# An antibody Fv against a bacterial 8-oxo-dGTP diphosphatase

Our target was a bacterial 8-oxo-dGTP diphosphatase, an enzyme that breaks down an oxidized nucleotide before it can enter DNA. The site spanned a helical stretch near the C-terminus and a neighboring strand. All structures and binding outcomes here were computed by a prediction model, and none was measured in the laboratory.

Target sequence: MKKEINVVGAVLVKENKILCCQRGPGRSLAYLWEFPGGKIEVGETKIDALARELKEELKISVSIEKNEFAFCRFDYDFGVVHLTTFICHLIDGEPELTEHIAIKWLEPKDIGELDWETADLPTVSKIVQEGIR

Starting antibody: VH: EVQLQESGPSLVKPSQTLSLTCSVTGDSKKALFLSWIRKFPGNKLEYMGYIFKNGYTGYHPSLKSRISITRDTSKNQHYLQLSSVTTEDTATYYCANYLPYYWGEGTLVTVSA VL: DIVLTQSPATLSVTPGDSVSLSCRASQSVNNFLHWYQQKSHESPRLLIKYASELVSGIPSRFSGSGSGTDFTLSINSVETEDFGMYFCQQSYGLPWTFGGGTKLEIK

Co-folded model of the target and the binder:
């Protein structure tokens, strides 16, 4: 029986570009690209979890749009991931690499070039098809 | 915009494998996520599965043992294979992109002895 | 699977009438509910995305509303070109699913 993992991710927008983060070594799916975020902890809302994760991982504060942007359920060997993504806008700070080995700011038309983690693919597809604001 | 066109046989015998091709032209950025959808007699639509640019696929659970979606990026084509067909697989088959925003013209496939 | 139930199965109307088509989901799909039109011998055409967003190029007489489990497609003053099948579709939970459709036909 696989564990269920509830995760949030940020489509962080600055000047029509989106922050893309590359996973480091020592975790499953190393070196693939992802939207920054993390697991929802007991007692957190999705939005509270995302704000906390961005502060921890990237040392930034963001405004988070209330509507969910995209959703994906994906069955990995290590567990079933439920990813919800949200559009975010930078309030304070500049992204710092703490857990990721690289970042890129890319326009919607270009993000499809990266090798994305599978759970992020519905969000990537939506961005490429629809753009962002 | 992107254009999608299905091709393949219109008649398949029971127990055989149904094989269809979707040819994609136009804006390749709109074709990063490609899918197959079928419409049964009686107007029931079923989302069969999808394939992303990197080759990852997701399939309807009821079809998972019989379905294969693959792609050839150099030809701008993606393919549907559905094995062990029965008359219940008679339907119009569409290829489509994300959501979908775009649908192919559809191709009727009849499964009959 | 998330089941989408459309009602009525058939609407018979005269051009100029205003109509509403219902789609109910077996569990919440948030706003990830979309509406398609399919005329005879044509492929489906996306009309409304994310419950209420009118797709570019679709006439303004079409509108969508709802969230969660109850959704409505409205057509203000039906035109002769509007007759055909209408389907709702959810993109919240895998597998993505369609409703059974509503046929809009001339009285």
């Amino acid at each position: 029986m696989k564990k269920e993992i509830n995760v949030v991710g940020a489509v962080l927008v600055k000047e029509n570009k989106i922050l893309c983060c590359q996973r480091g070594p020592g975790r499953s799916l190393a070196y693939l690209w992802e939207f920054p975020g993390g697991k929802i902890e007991v007692g957190e809302t999705k939005i509270d979890a995302l704000a906390r994760e961005l502060k921890e991982e990237l040392k930034i504060s963001v405004s988070i749009e209330k509507n969910e942007f995209a959703f994906c359920r994906f069955d990995y060997d290590f567990g079933v991931v439920h990813l919800t993504t949200f559009i975010c806008h930078l309030i304070d700070g500049e992204p710092e690499l703490t857990e990721h080995i690289a970042i890129k700011w890319l326009e919607p038309k270009d993000i499809g070039e990266l090798d994305w983690e599978t759970a992020d693919l519905p969000t990537v597809s939506k961005i490429v098809q629809e753009g962002i604001r | 915009e992107v254009q999608l066109q299905e091709s393949g046989p219109s008649l398949v015998k029971p127990s055989q494998t149904l094989s269809l091709t979707c040819s994609v032209t136009g804006d390749s950025k709109k074709a990063l996520f490609l899918s197959w959808i079928r419409k049964f007699p009686g107007n029931k639509l079923e989302y069969m599965g999808y394939i992303f640019k990197n080759g990852y696929t997701g399939y309807h659970p009821s079809l998972k043992s019989r379905i294969s979606i693959t792609r050839d990026t150099s030809k701008n084509q993606h393919y549907l294979q559905l094995s062990s067909v029965t008359t219940e697989d008679t339907a119009t088959y569409y290829c489509a992109n994300y959501l979908p925003y775009y649908w192919g013209e559809g191709t009727l496939v009849t499964v009959s002895a | 699977d998330i089941v989408l139930t459309q009602s009525p199965a058939t609407l018979s109307v005269t051009p100029g009438d205003s109509v509403s088509l219902s789609c109910r989901a077996s569990q919440s799909v948030n706003n990830f509910l979309h509406w398609y039109q399919q005329k005879s011998h044509e492929s489906p055409r996306l009309l409304i995305k994310y419950a209420s967003e009118l797709v570019s190029g679709i006439p303004s007489r079409f509108s969508g509303s709802g969230s969660g489990t109850d959704f409505t497609l409205s057509i203000n003053s039906v035109e002769t070109e509007d007759f055909g099948m209408y389907f709702c579709q959810q993109s919240y939970g895998l597998p993505w699913t369609f409703g059974g459709g509503t046929k809009l036909e001339i009285k």

Numbering runs sequentially along each chain, without an antibody scheme. Antibody residues are marked heavy or light, and all others belong to the target. Each candidate was made from, and compared with, the baseline, meaning the best design up to that point.

## Heavy Tyr98 to Lys

We began in CDR-H3, where heavy Tyr98 lay against the target's Ser125, Lys126 and Gln129. With lysine there, the candidate came out far behind in the prediction. It could not be placed reliably on the target. Losing the ring and bringing a positive charge near Lys126 may both have hurt.

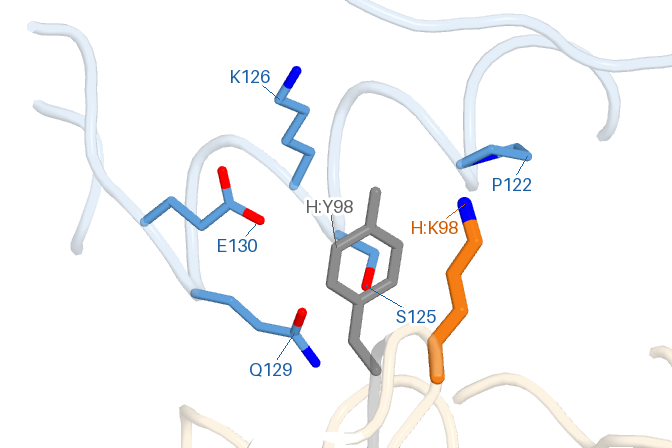
Heavy Tyr98 to Lys, with the old side chain gray, the new one orange, and target residues including Ser125, Lys126 and Gln129 blue. These views use one predicted model apiece and draw its polar contacts as dashes; a bond that most other predictions lack is treated as absent in the text.

## Heavy Phe52 to Trp

Heavy Phe52, in CDR-H2, rested on the target's Leu121. Enlarging it to tryptophan put the candidate behind in the prediction. The new ring also reached Pro122 and Ser125, but heavy Tyr98 lost Gln129 and light Tyr50 lost Glu130. The extra bulk probably shifted the antibody, trading contacts in one place for contacts in another.

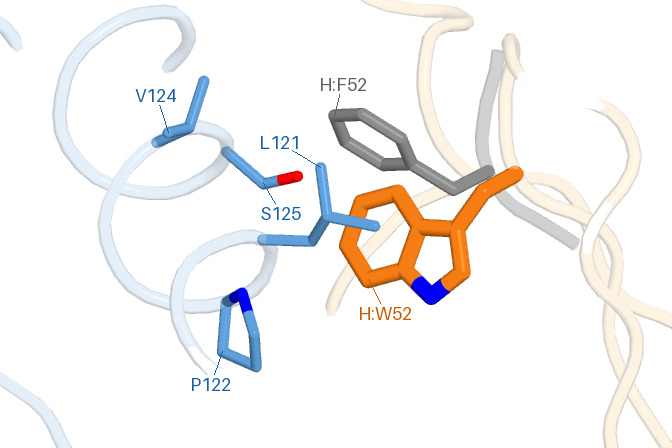
Heavy Phe52 to Trp beside target Leu121, Pro122, Val124 and Ser125.

## Heavy Asn97 to Lys and light Tyr50 to Lys

Heavy Asn97 hydrogen-bonded to Gln129, while light Tyr50, in CDR-L2, both touched and hydrogen-bonded to Lys126 and Glu130. With both changed to lysine, the prediction left the candidate far behind. No dependable complex emerged. A lysine might have paired with Glu130, but it also risked repelling Lys126, and neither mutation could be blamed alone.

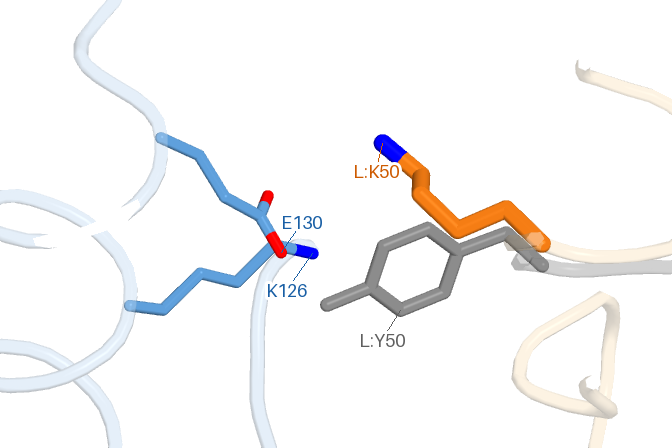
Light Tyr50 to Lys, overlaid on the earlier design's pose, near target Lys126 and Glu130.

## Heavy Leu32 to Tyr and heavy Tyr98 to Gln

Heavy Leu32, touching Val128 from CDR-H1, became tyrosine, and heavy Tyr98, on Ser125, Lys126 and Gln129, became glutamine. This pair came out behind. The new tyrosine left Val128 for Gly112, Leu121, Val124 and Ser125, while the glutamine hydrogen-bonded along the helix. Such bonds compete with water and may not have repaid the lost packing, though either mutation could have been responsible.

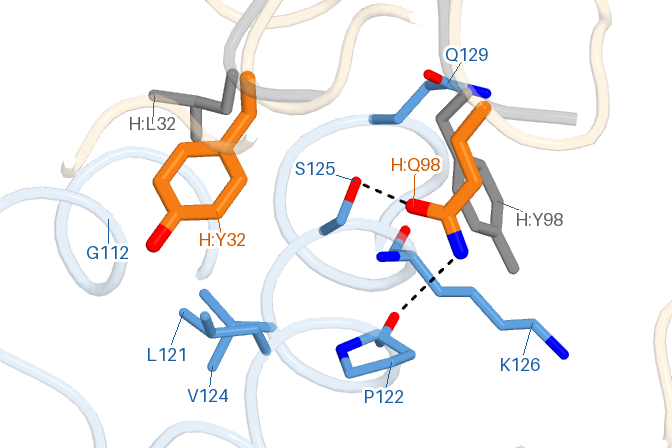
Heavy Tyr98 to Gln and heavy Leu32 to Tyr near target Gly112, Leu121, Ser125, Lys126 and Gln129.

## Heavy Tyr98 to Leu

Leucine next replaced heavy Tyr98 against Ser125, Lys126 and Gln129. The candidate fell behind in the prediction. Of those partners, leucine kept only Ser125. Hydrophobicity alone seemed insufficient, perhaps because it took a long, flat side chain to span this turn of the helix.

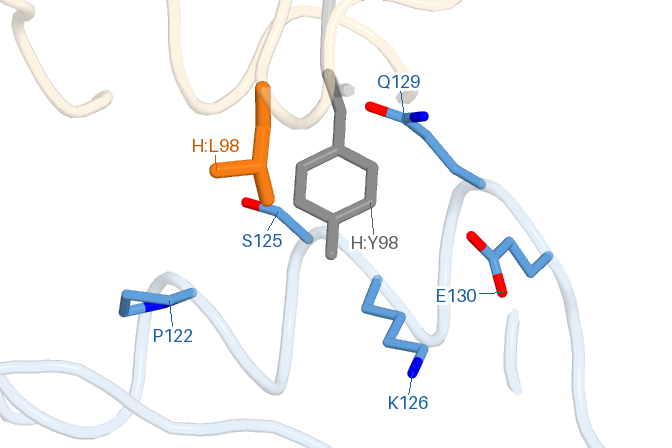
Heavy Tyr98 to Leu facing target Ser125, Lys126 and Gln129.

## Heavy Phe52 to Leu and heavy Tyr56 to Phe

In CDR-H2, heavy Phe52, on Leu121, became leucine, and heavy Tyr56, on Phe74 and Thr118, became phenylalanine. The candidate came out about level, and the baseline stayed. Both residues kept their partners, and heavy Phe56 added Tyr76, with gains and losses elsewhere. This largely nonpolar patch apparently accepted more than one hydrophobic arrangement.

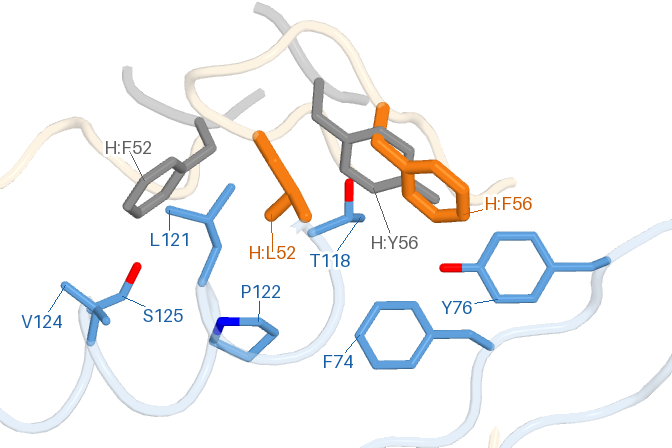
Heavy Tyr56 to Phe and heavy Phe52 to Leu beside target Phe74, Tyr76, Thr118 and Leu121.

## Heavy Tyr56 to Val and heavy Asn97 to Tyr

Heavy Tyr56, on Phe74 and Thr118, now became valine, while heavy Asn97, hydrogen-bonded to Gln129, became tyrosine. This candidate came out ahead in the prediction, and both mutations were carried forward as the new baseline.

Valine held on to Phe74 and Thr118, whereas heavy Tyr97 made no lasting contact. Heavy Phe52 gained Thr118, heavy Lys30 gained Val128 and heavy Tyr102 gained Gln129, although heavy Lys29 left Lys109 and light Phe32 left Glu68. The compact valine may have let its neighbors settle closer, or the tyrosine may have reshaped CDR-H3. The credit belonged to the pair.

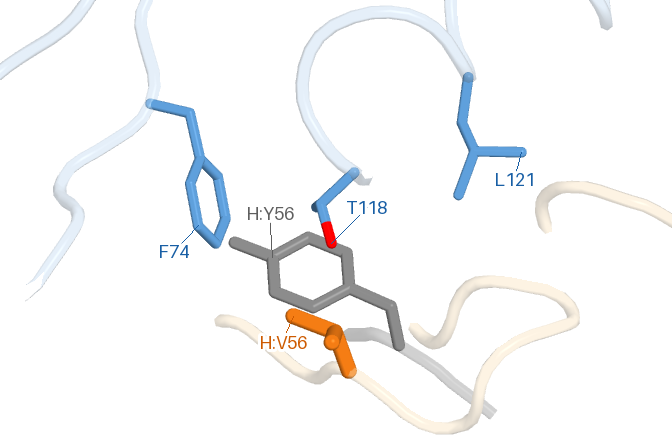
Heavy Tyr56 to Val near target Phe74, Thr118 and Leu121.

## Heavy Val56 to Pro and light Tyr92 to Glu

Proline replaced heavy Val56, on Phe74 and Thr118, and glutamate replaced light Tyr92, which met Phe71 from CDR-L3. Together they came out far behind. Proline lost Phe74, and nearby heavy Asn54 moved its hydrogen bond from Thr118 to the backbone of Trp116. Glutamate still touched Phe71. A distorted loop, a charge against a nonpolar ring, or both could explain the result.

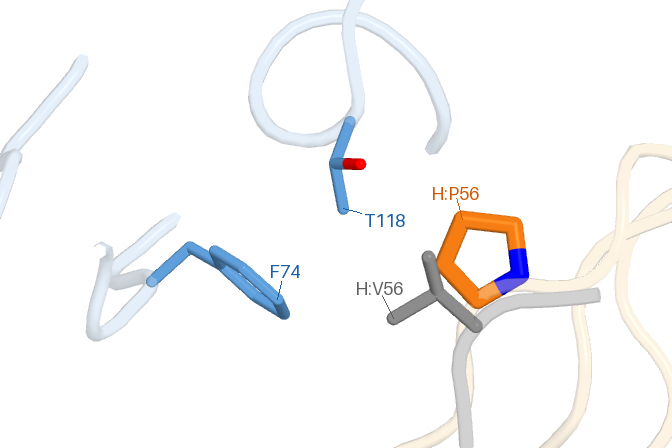
Heavy Val56 to Pro beside target Phe74 and Thr118.

## Heavy Tyr98 to Phe and light Phe32 to Tyr

Here heavy Tyr98, on Ser125, Lys126 and Gln129, shed its hydroxyl, and light Phe32, on Phe69, Ala70 and Phe71, acquired one. The prediction placed the candidate behind. Heavy Phe98 kept its partners, while light Tyr32 hydrogen-bonded to Glu68 and left Phe69 and Ala70. Light Asn30 lost its own bond to Glu68. That hinted at trouble along the strand, without clearing the heavy mutation.

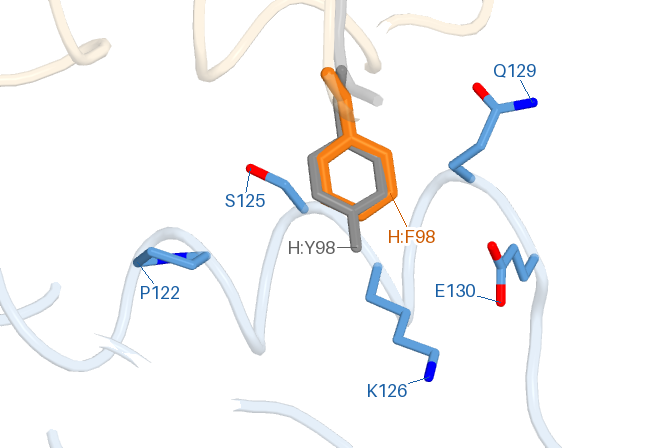
Heavy Tyr98 to Phe facing target Ser125, Lys126 and Gln129.

## Light Ser91 to Gly

Light Ser91 only grazed the target's Phe71. With glycine there, the candidate finished roughly even with the baseline and was not kept. Glycine had no persistent partner, and the serine had probably contributed little.

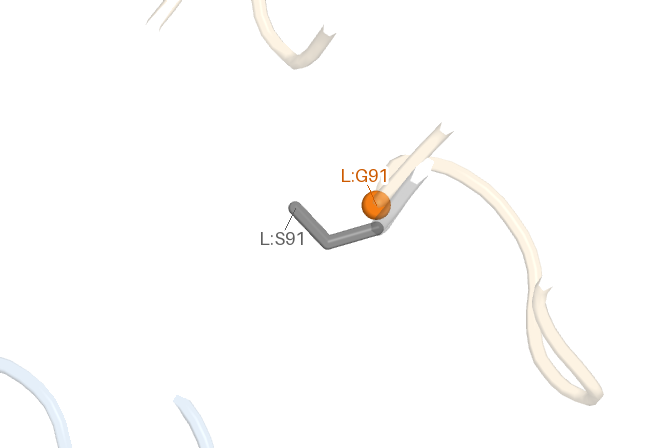
Light Ser91 to Gly, with no target residue near enough to draw.

## Heavy Tyr102 to Asn

Heavy Tyr102 leaned on Gln129 and hydrogen-bonded to it. Asparagine came out about level in the prediction, so tyrosine stayed. The asparagine did not hold the target, but heavy Tyr97 and the backbone of heavy Leu99 took up Gln129. The rest of the loop seemed able to compensate.

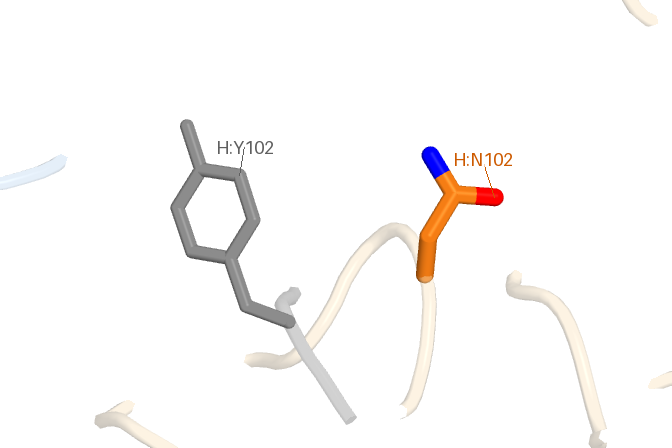
Heavy Tyr102 to Asn, with the old binder overlaid on the new pose and no target residue near enough to draw.

## Heavy Tyr98 to Asp and heavy Tyr102 to Leu

Aspartate replaced heavy Tyr98, on Ser125, Lys126 and Gln129, and leucine replaced heavy Tyr102, also on Gln129. The candidate ended up behind. Aspartate touched and hydrogen-bonded to Ser125 but formed no salt bridge with Lys126, and leucine found no stable partner. Given the earlier single mutations, losing the ring of heavy Tyr98 was the likelier cause.

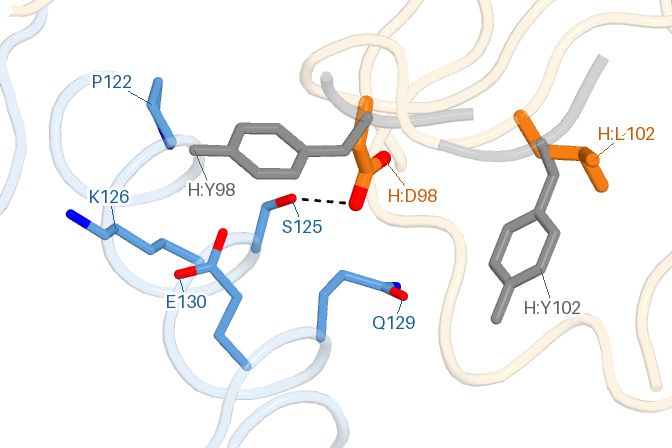
Heavy Tyr98 to Asp and heavy Tyr102 to Leu near target Ser125, Lys126 and Gln129.

## Light Phe32 to His

Light Phe32, in CDR-L1, covered Phe69, Ala70 and Phe71. Histidine at this position came out behind in the prediction. It lost Phe69, and light Tyr50 lost its hydrogen bond to Glu130. A smaller, more polar ring probably suited this hydrophobic strand less well.

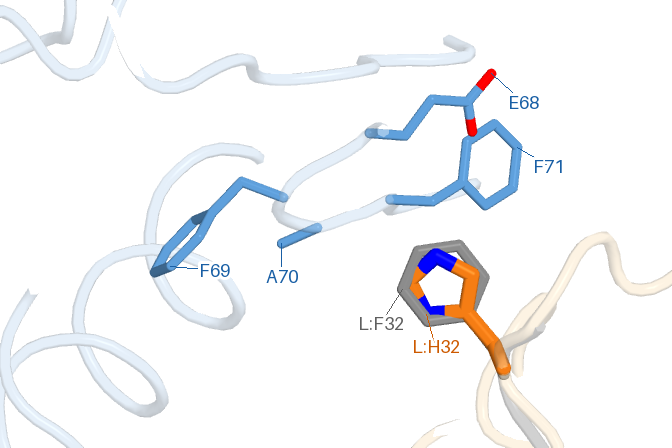
Light Phe32 to His against target Glu68, Phe69, Ala70 and Phe71.

## Heavy Tyr50 to Lys

Heavy Tyr50, in CDR-H2, made only glancing contact with Phe74. Changing it to lysine sent the candidate far behind in the prediction. The model found no trustworthy placement, and so slight a contact did not explain the result. The tyrosine may have supported the surrounding loops.

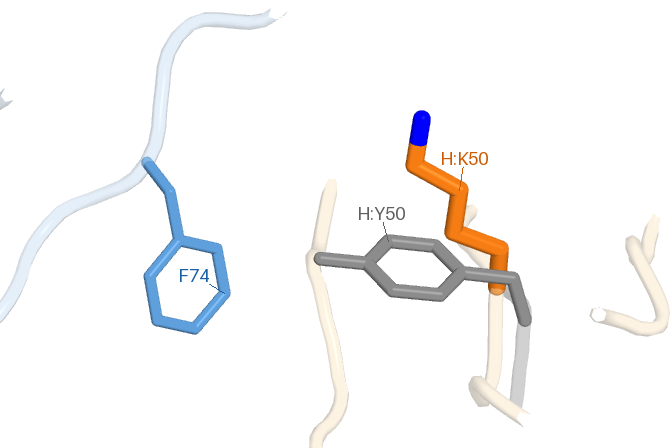
Heavy Tyr50 to Lys near target Phe74.

## Heavy Leu32 to Phe

In this baseline, heavy Leu32 sat among Gly112, Val124 and Val128. The phenylalanine candidate came out behind. Like the earlier tyrosine, the ring reached Leu121 and Ser125 and gave up Val128. Heavy Phe52 also lost Thr118, suggesting that an aromatic ring was too bulky to fit without disturbing its neighbors.

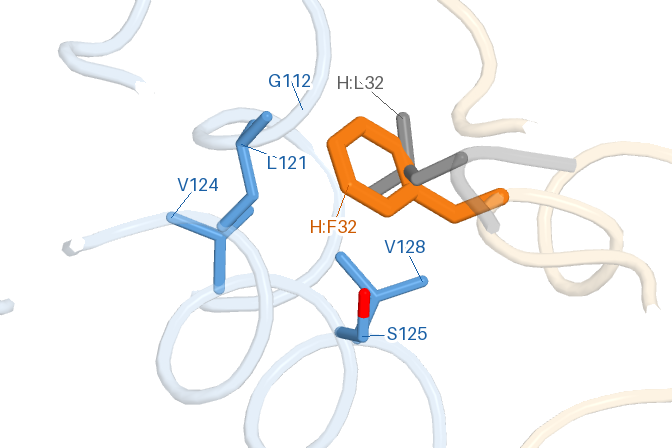
Heavy Leu32 to Phe among target Gly112, Leu121, Val124, Ser125 and Val128.

## Light Tyr92 to Val

Light Tyr92, resting on Phe71, became valine. The prediction put this candidate ahead, and it became the baseline. Valine kept Phe71, and heavy Lys30 gained contact with Gln129. The local contacts offered no clear explanation, but a compact nonpolar side chain may have let the antibody seat more comfortably.

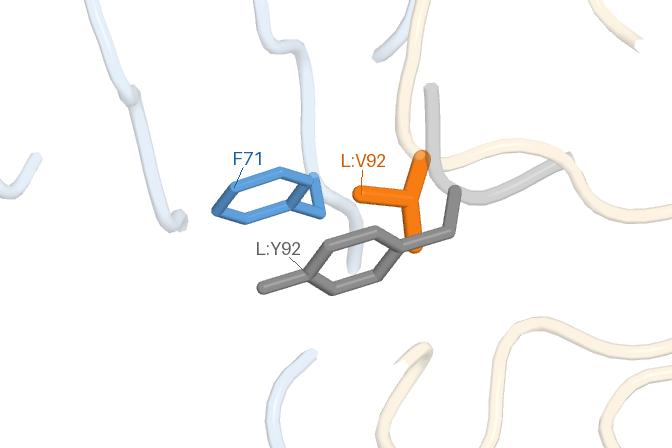
Light Tyr92 to Val beside target Phe71.

## The resulting design and what the target favored

The best design carried heavy Tyr56 to Val, heavy Asn97 to Tyr and light Tyr92 to Val. It came out ahead of the start in the prediction, with a confidently modelled interface.

Final antibody: VH: EVQLQESGPSLVKPSQTLSLTCSVTGDSKKALFLSWIRKFPGNKLEYMGYIFKNGVTGYHPSLKSRISITRDTSKNQHYLQLSSVTTEDTATYYCAYYLPYYWGEGTLVTVSA VL: DIVLTQSPATLSVTPGDSVSLSCRASQSVNNFLHWYQQKSHESPRLLIKYASELVSGIPSRFSGSGSGTDFTLSINSVETEDFGMYFCQQSVGLPWTFGGGTKLEIK

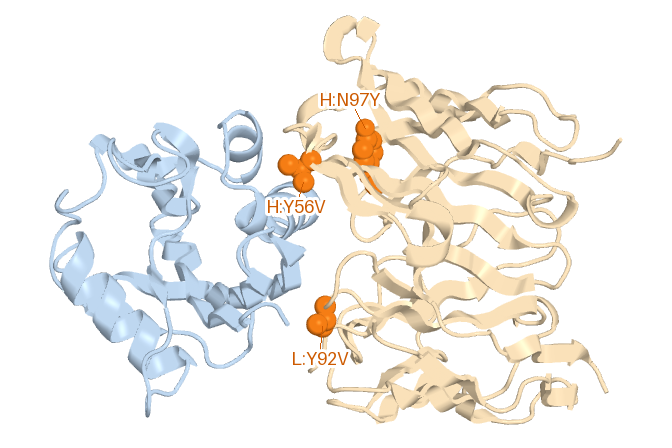
The whole final complex, with the target pale blue, the antibody pale orange and the side chains changed from the start as orange spheres.

Along the target's helices, the predictions favored a tyrosine ring at heavy 98 against Ser125 and Lys126, leucine at heavy 32 against Val124 and Val128, and a hydrophobic residue smaller than tryptophan at heavy 52 against Leu121. Along the strand, they favored phenylalanine at light 32 and compact valine at light 92, both against Phe71. Valine at heavy 56, bridging Phe74 and Thr118, was favored together with tyrosine at heavy 97.

Polar contacts bordered this core, though none of the following was tested alone. Heavy Lys29 paired with Asp110 and Glu113, light Asn30 bonded to Glu68, and light Lys49, light Tyr50 and heavy Tyr101 engaged Glu130. Light 91 and heavy 102 each tolerated a smaller residue.

The predictions disfavored aromatic bulk at heavy 32 and a more polar ring at light 32, and proline at heavy 56 remained suspect. Above all, they favored keeping charged side chains out of the tyrosine positions at this interface, since every candidate containing such a swap came out behind, even where the tyrosine had scarcely reached the target.